Researcher: The target is a lipocalin-like domain-containing protein from Flavobacteriaceae.

Target sequence: MKIKKLLPFIFGLIFTTISCSSDDVDLNPNYPSEFINTWLESYEESYGIYRPSDYKIFPESIYRQSYTFMINNECEYLVLSPVDAHYIEKGYWEYIEKDNVINIYNPDKELFKKLKVTSIAAELLQIE

Starting minibinder: SIVDELYDEFDERELSEEQEAEIQEYLDEGDEYKAAAAELRFQARQYLEELRDNGYDVKEVLQELVIELNQDDDPGAERLMVVLRELQEEYNQ

Computed backbone of the complex, before any changes:
């Protein structure tokens, strides 16, 4: 009765193929710190004007767009739907300085929206 | 109410065969809410284009409608608001 060694399988496993998964989007990690905030659309002022969530007491509205940009390219955004309940979705973001654009990606890392930034300051985010 | 007035105006818009086919696809799939949203979006866009052809500033009209709708408690205001806000984004691009 001979014992077959499984050592060949172990060597086959050593292929430790450093096959990096490339299904993740490489996001630009550089952004002005002013973007890090929770921004509420102040559409009563004008279209595309966003203010920090503590800027004022905003009138109640379930239609008020919201973006929270966080460190490590993480974000949350309000999904508005004419057919379903509105909800906050967690996703990813990056800032492309040369184009003044924020790219927002959904949880599956698909491009969800591009925001053209025309102004950024401590209490103002203006989107075209 | 502004909601009733807008729906009355939008119901008068005649949609293209292509637009009607899209709405019908949603209906064939049993998605009445998506069909209603698509119809409203097509009608509202056509209404706004007619206003623009008659010299109105559509961006300003949309802003005024959004402000007025935000103060309306009518359940129909919710769908209108979302659709008009989508169009507002389109016209401001």

Modeller: All structures and binding outcomes here are computed predictions, untested by experiment.

Researcher: What happens on changing the binder's glutamate 78 to glutamine, methionine 81 to lysine and glutamine 88 to proline?

Modeller: Predicted binding is far weaker, with no reliable placement on the target. All three lie in helix 5, where Met81 rests against target Tyr63 and Gln88 against target Tyr47. Lysine may bring charge into a nonpolar contact and proline may distort the helix, but their effects cannot be separated.

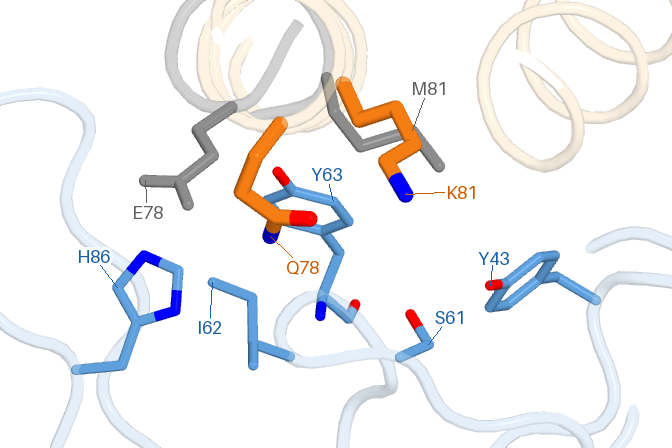
Methionine 81 to lysine and glutamate 78 to glutamine on the baseline pose, with old side chains gray, new ones orange and target residues, including Ile62 and Tyr63, blue. These views use one predicted model apiece and draw its polar contacts as dashes; a bond that most other predictions lack is treated as absent in the text.

Researcher: And lysine 34 to arginine, methionine 81 to arginine and arginine 85 to serine?

Modeller: Predicted affinity is much lower, and the pose is uncertain. Lys34 in helix 3 only grazes the target, whereas Arg85 in helix 5 forms a salt bridge with target Glu41. Serine cannot replace that charge, and arginine may suit target Tyr63 less than methionine does.

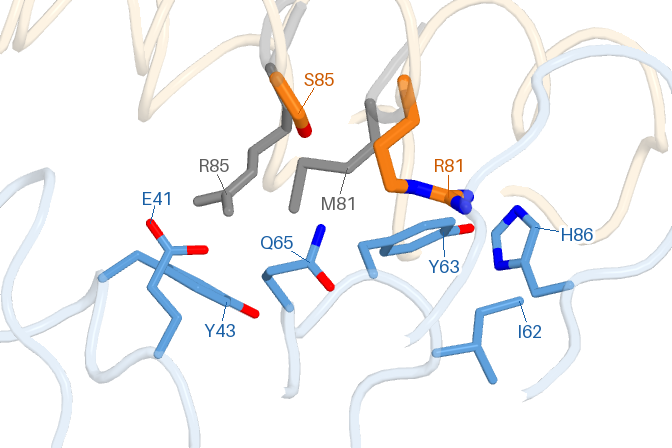
Arginine 85 to serine and methionine 81 to arginine on the baseline pose, with target Glu41, Tyr43 and Tyr63.

Researcher: How about valine 83 to isoleucine, glutamine 88 to leucine and glutamate 89 to leucine?

Modeller: Predicted binding is greatly reduced. No dependable pose emerges for this more hydrophobic helix 5. One plausible cost is the salt bridge from binder Glu89 to target Lys113, which leucine cannot form.

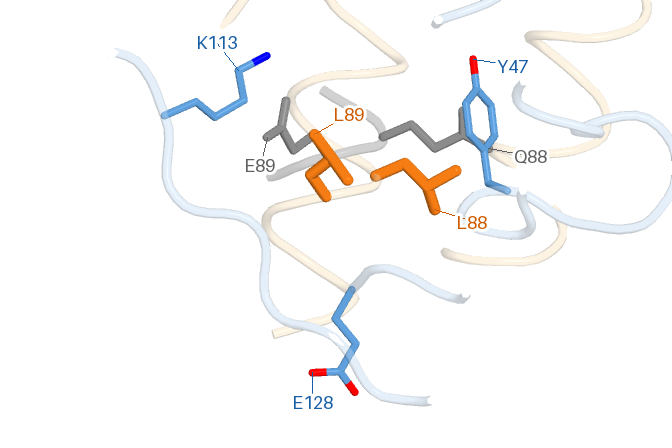
Glutamate 89 to leucine and glutamine 88 to leucine, with target Tyr47, Lys113 and Glu128.

Researcher: What of isoleucine 67 to aspartate, arginine 85 to lysine and glutamate 86 to aspartate?

Modeller: This candidate has far lower predicted affinity and no trustworthy pose. The two helix 5 mutations preserve charge. In helix 4, Ile67 lies against target Tyr43 and Glu44, so aspartate might both sacrifice packing and repel the glutamate.

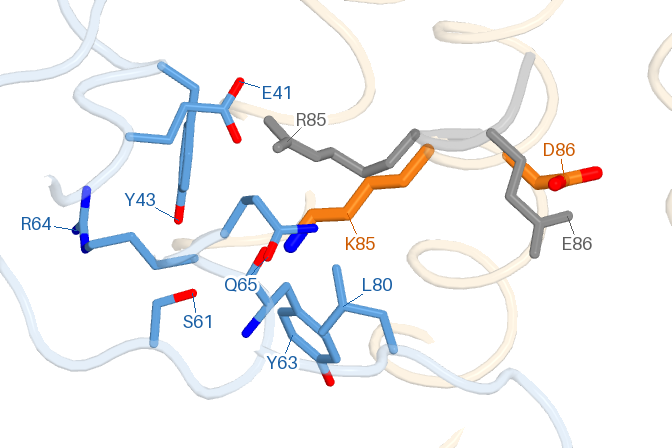
Arginine 85 to lysine and glutamate 86 to aspartate on the baseline pose, with target Glu41, Tyr43 and Tyr63.

Researcher: Lysine 34 to glutamate with glutamine 88 to methionine?

Modeller: Predicted binding is much weaker. The mutations reverse a charge near target Val83 and replace a polar neighbour of target Tyr47. The new placement is unresolved, and the old contacts do not explain so large a drop.

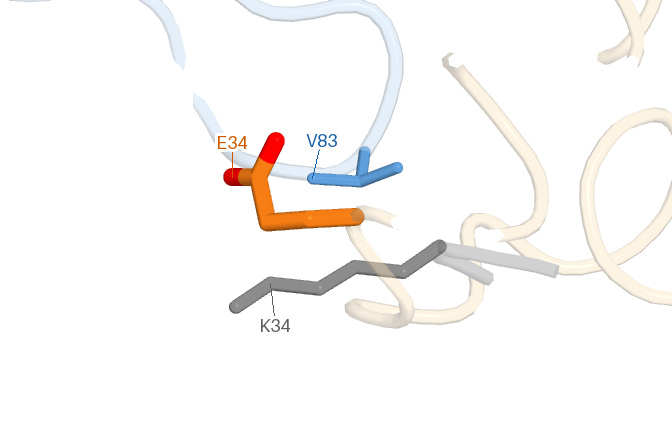
Lysine 34 to glutamate on the baseline pose, with target Val83.

Researcher: What do glutamate 78 to glutamine and glutamate 89 to asparagine do?

Modeller: Predicted affinity is lower, without a reliable pose. Binder Glu78 only brushes target Ile62, so losing the charge that pairs with target Lys113 seems the likelier cause.

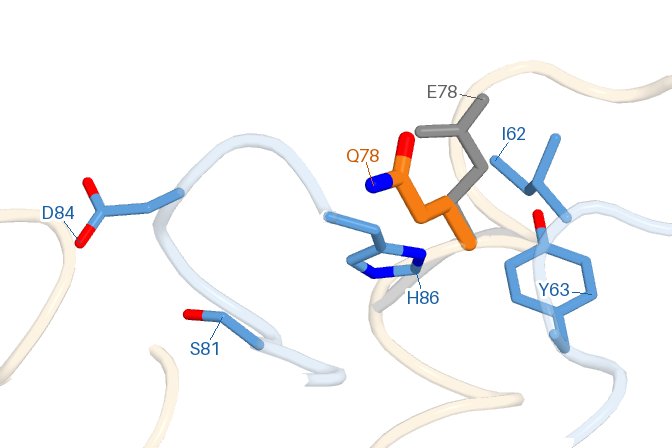
Glutamate 78 to glutamine on the baseline pose, with target Ile62, Tyr63 and Ser81.

Researcher: And glutamine 19 to glutamate, glutamate 78 to tyrosine and asparagine 92 to histidine?

Modeller: Predicted binding is far stronger, and this candidate becomes the baseline. Tyr78 settles against target Ile62 and Tyr63 and hydrogen-bonds to the backbone of target Ser81. An aromatic ring tipped with a hydroxyl seems well suited to these loops, though its contribution is not isolated. Glu19 in helix 2 makes no lasting contact, while His92 in helix 5 keeps the contact with target Tyr47. Elsewhere, binder Arg85 gains a hydrogen bond to the backbone of target Tyr63.

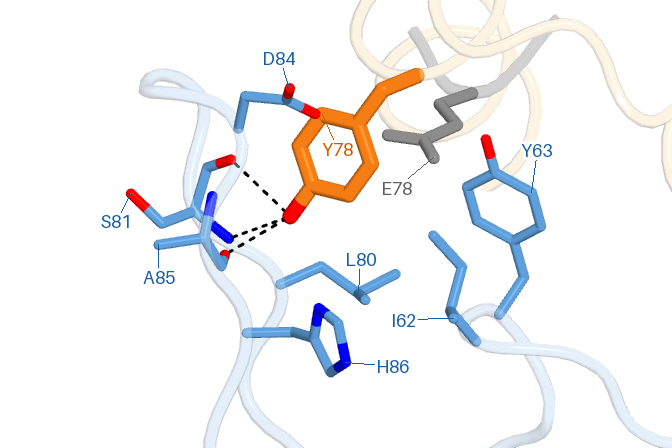
Glutamate 78 to tyrosine, with target Ile62, Tyr63 and Ser81.

Researcher: How about tyrosine 78 to leucine, glutamate 89 to aspartate and histidine 92 to glutamine?

Modeller: Predicted binding is reduced. Leu78, lacking the ring and hydroxyl, only skims the target loops. The shorter Asp89 hydrogen-bonds to target Tyr47 instead of pairing with target Lys113, while Gln92 stays against that tyrosine. The pose also shifts, and binder Asn70 loses its hydrogen bonds to target Tyr43 and Ser61.

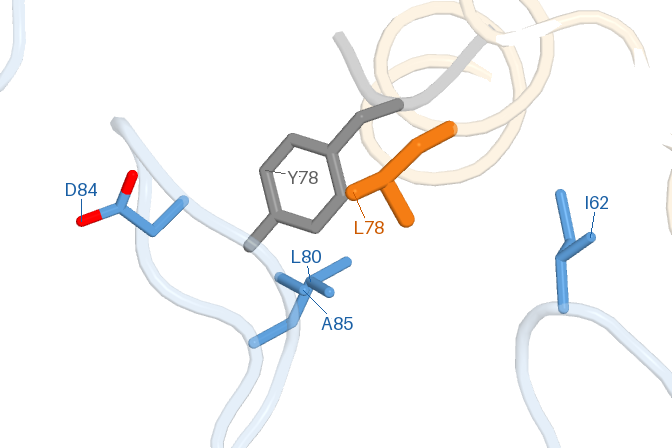
Tyrosine 78 to leucine in the new pose, with target Ile62, Leu80 and Asp84.

Researcher: What about lysine 34 to tyrosine and arginine 85 to lysine?

Modeller: Predicted affinity is higher, and both mutations carry forward. Tyr34 adds packing against target Val83. Lys85 retains the salt bridge to target Glu41 and the bond to the backbone of target Tyr63, and also lies against target Tyr63 and Leu80. Either mutation could help. Lys85 also appeared alongside Asp67 earlier, which suggests the lysine was not behind that drop.

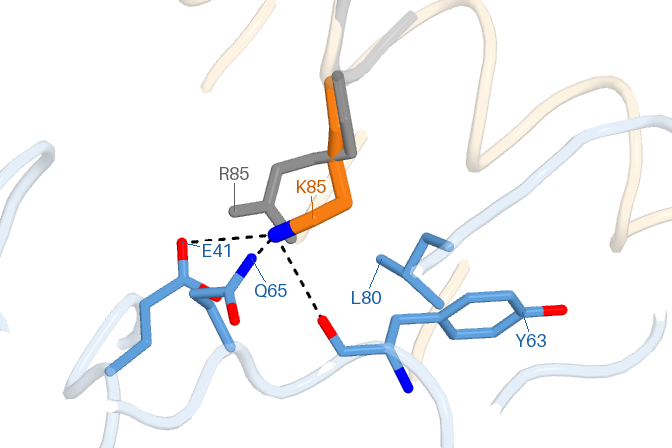
Arginine 85 to lysine, with target Glu41, Tyr63 and Leu80.

Researcher: Isoleucine 67 to aspartate, tyrosine 78 to methionine and glutamine 88 to lysine?

Modeller: Predicted binding is far weaker, with no convincing pose. Methionine cannot reproduce the hydrogen bonds that binder Tyr78 now makes to the target backbone at Ser81 and Asp84. New charges near target Tyr43 and Tyr47 may add to the cost.

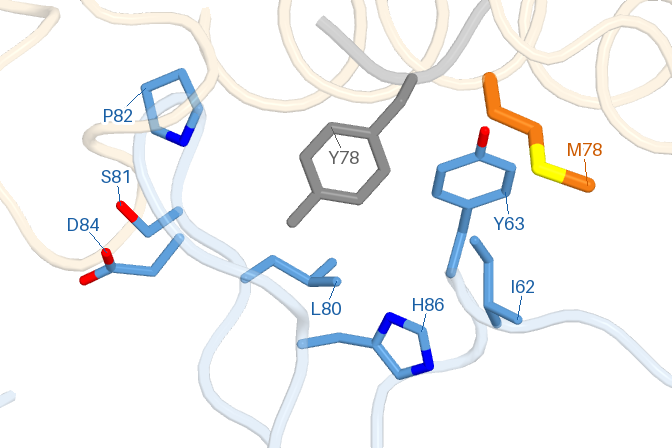
Tyrosine 78 to methionine on the baseline pose, with target Ile62, Tyr63, Ser81 and Asp84.

Researcher: What follows from glutamate 29 to alanine, tyrosine 33 to glutamate and glutamine 71 to glutamate?

Modeller: Predicted binding is improved, so all three join the baseline. Glu33 in helix 3 meets target Val83 as the tyrosine did, and positions 29 and 71, in helices 2 and 4, have no persistent target contact. Binder Arg79 gains packing against target Pro82, and binder Val82 against target Tyr63. The benefit may be indirect, since the mutated residues' own contacts do not explain it.

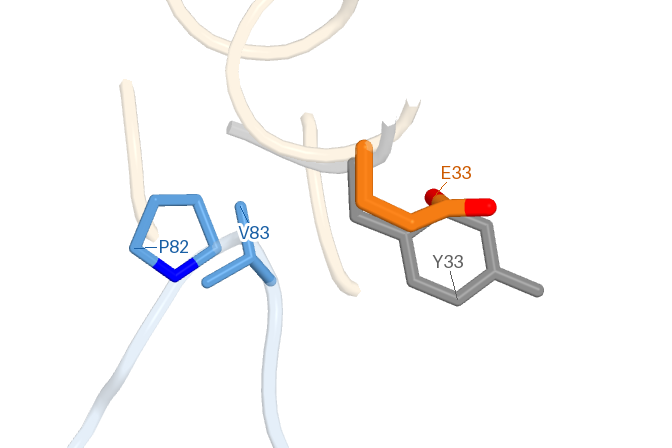
Tyrosine 33 to glutamate, with target Pro82 and Val83.

Researcher: And glutamate 33 to tyrosine with tyrosine 34 to serine?

Modeller: Predicted affinity is about the same, and the baseline stays. Tyr33 rests against target Val83, which the small Ser34 hardly reaches. Perhaps one aromatic ring at either position is enough to cover that valine.

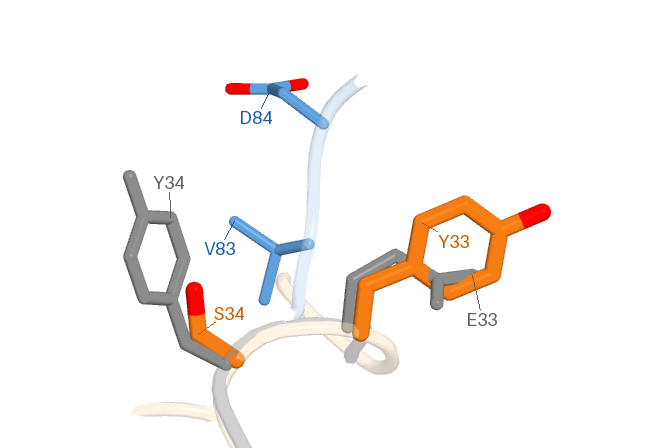
Glutamate 33 to tyrosine and tyrosine 34 to serine, with target Val83 and Asp84.

Researcher: How do asparagine 70 to histidine, valine 82 to tyrosine and histidine 92 to valine fare?

Modeller: Predicted binding is essentially unchanged, so none is kept. In a shifted pose, His70 in helix 4 lies against target Tyr43, Ser61 and Tyr63, keeping the hydrogen bond to the serine. Tyr82 still meets the target loop from Leu80 to Pro82, and Val92 still meets target Tyr47. Binder Asp73 gains contacts with target Ser61 and Ile62, while binder positions 78 and 82 both leave target Tyr63. Gains and losses may cancel.

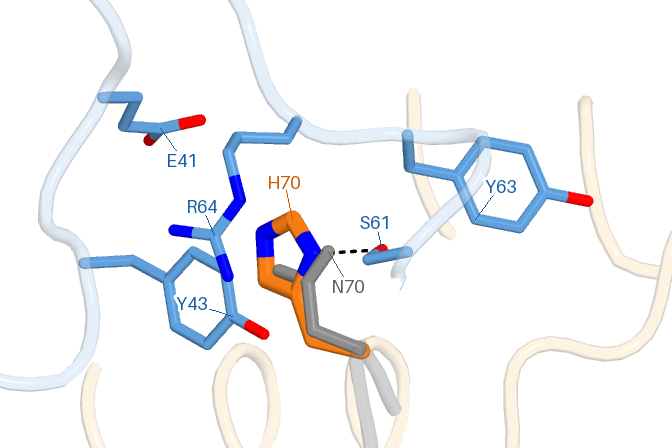
Asparagine 70 to histidine in the new pose, with target Tyr43, Ser61 and Tyr63.

Researcher: What of lysine 85 to arginine and histidine 92 to arginine?

Modeller: The pair gives lower predicted affinity. Arg85 keeps the salt bridge and backbone bond but lacks lysine's packing against target Tyr63, a contact binder Val82 loses too. Lysine may fit more snugly, although Arg92, still beside target Tyr47, could also be responsible.

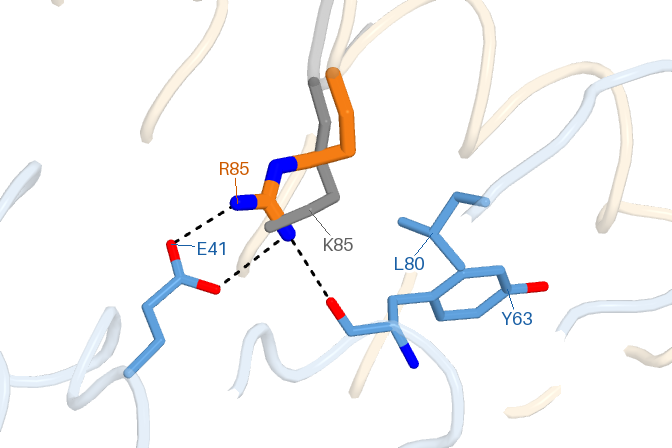
Lysine 85 to arginine, with target Glu41, Tyr63 and Leu80.

Researcher: Arginine 79 to glutamine, methionine 81 to asparagine and glutamine 88 to lysine?

Modeller: Predicted binding is weaker. These helix 5 positions keep their respective contacts with target Pro82, Tyr63 and Tyr47. Binder Val66 leaves target Tyr43, but it does so in the His70 candidate without a net penalty, so the cause is unclear.

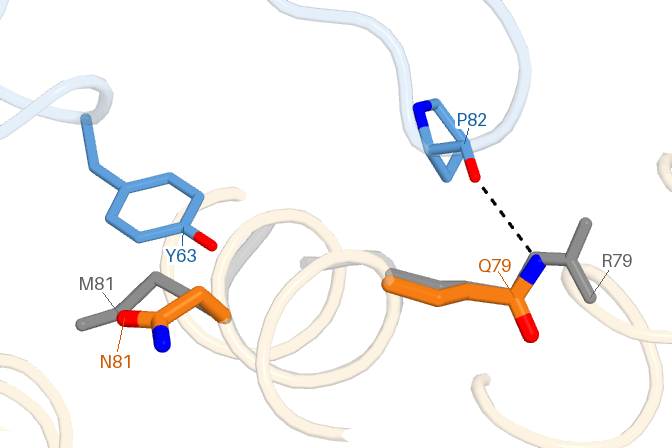
Arginine 79 to glutamine and methionine 81 to asparagine, with target Tyr63 and Pro82.

Researcher: And alanine 77 to valine, arginine 79 to glutamate and methionine 81 to threonine?

Modeller: Predicted affinity holds roughly level, leaving the baseline in place. Val77, in a binder loop, only grazes target Tyr63, as alanine does, while Thr81 maintains packing there. Glu79 gives up the hydrogen bond to the backbone of target Pro82. The pose shifts, however, and binder Tyr34 gains one to target Asp84, possibly compensating.

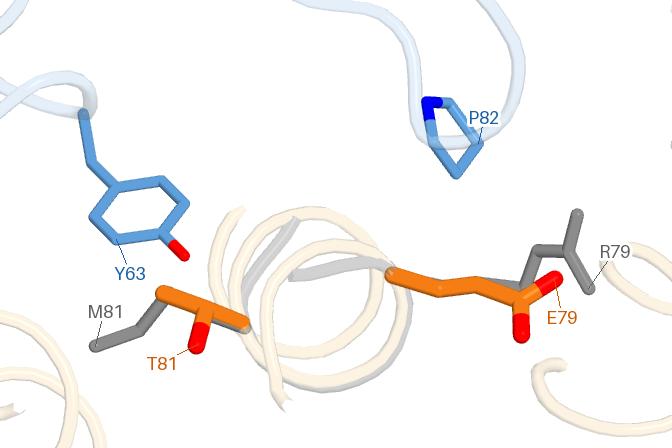
Arginine 79 to glutamate and methionine 81 to threonine in the new pose, with target Tyr63 and Pro82.

Researcher: What about arginine 41 to lysine, lysine 85 to arginine and glutamate 89 to proline?

Modeller: Predicted binding is sharply reduced. Pro89 touches target Tyr47 but forfeits the salt bridge to target Lys113, and may disrupt helix 5. Arg85 again lacks packing against target Tyr63, and Lys41 in helix 3 loses a marginal contact with target Pro82. Proline is the likeliest cause, though it is not tested alone.

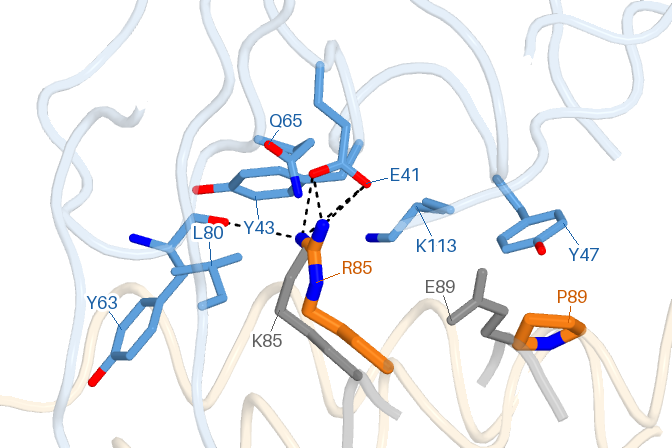
Lysine 85 to arginine and glutamate 89 to proline, with target Glu41, Tyr47, Tyr63 and Lys113.

Researcher: Which design is best overall?

Modeller: The current baseline, whose predicted binding is far stronger than the starting design's, with a confidently modelled interface. Its new residues are Glu19, Ala29, Glu33, Tyr34, Glu71, Tyr78, Lys85 and His92.

Final sequence: SIVDELYDEFDERELSEEEEAEIQEYLDAGDEEYAAAAELRFQARQYLEELRDNGYDVKEVLQELVIELNEDDDPGAYRLMVVLKELQEEYHQ

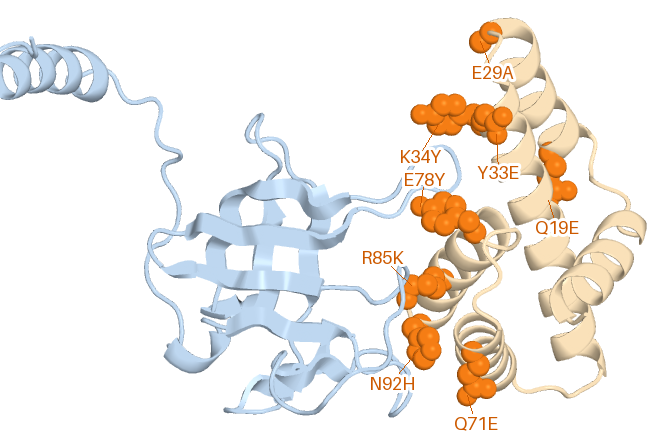
The final complex, with the target pale blue, the binder pale orange and side chains that differ from the start as orange spheres.

Researcher: What does this target want from a binder?

Modeller: The predictions favor an interface centred on binder helix 5. Tyrosine at 78 combines packing against target Ile62 and Tyr63 with a hydrogen bond to the target backbone. Lysine at 85 and glutamate at 89 complement target Glu41 and Lys113. Nonpolar binder Met81 and Val82 cover target Tyr63, while binder Gln88 and His92 meet target Tyr47.

Around that core, binder Gln63, Val66 and Asn70 offer hydrogen bonds and packing to target Tyr43. Binder Ala37 and Arg79 meet target Pro82, and a tyrosine at 33 or 34 covers target Val83.

The predictions disfavor proline in helix 5, aspartate at 67, positive charge at 81 or 88, replacing Tyr78 with leucine or methionine, and giving up either salt bridge. Because every candidate combines mutations, these preferences remain inferences.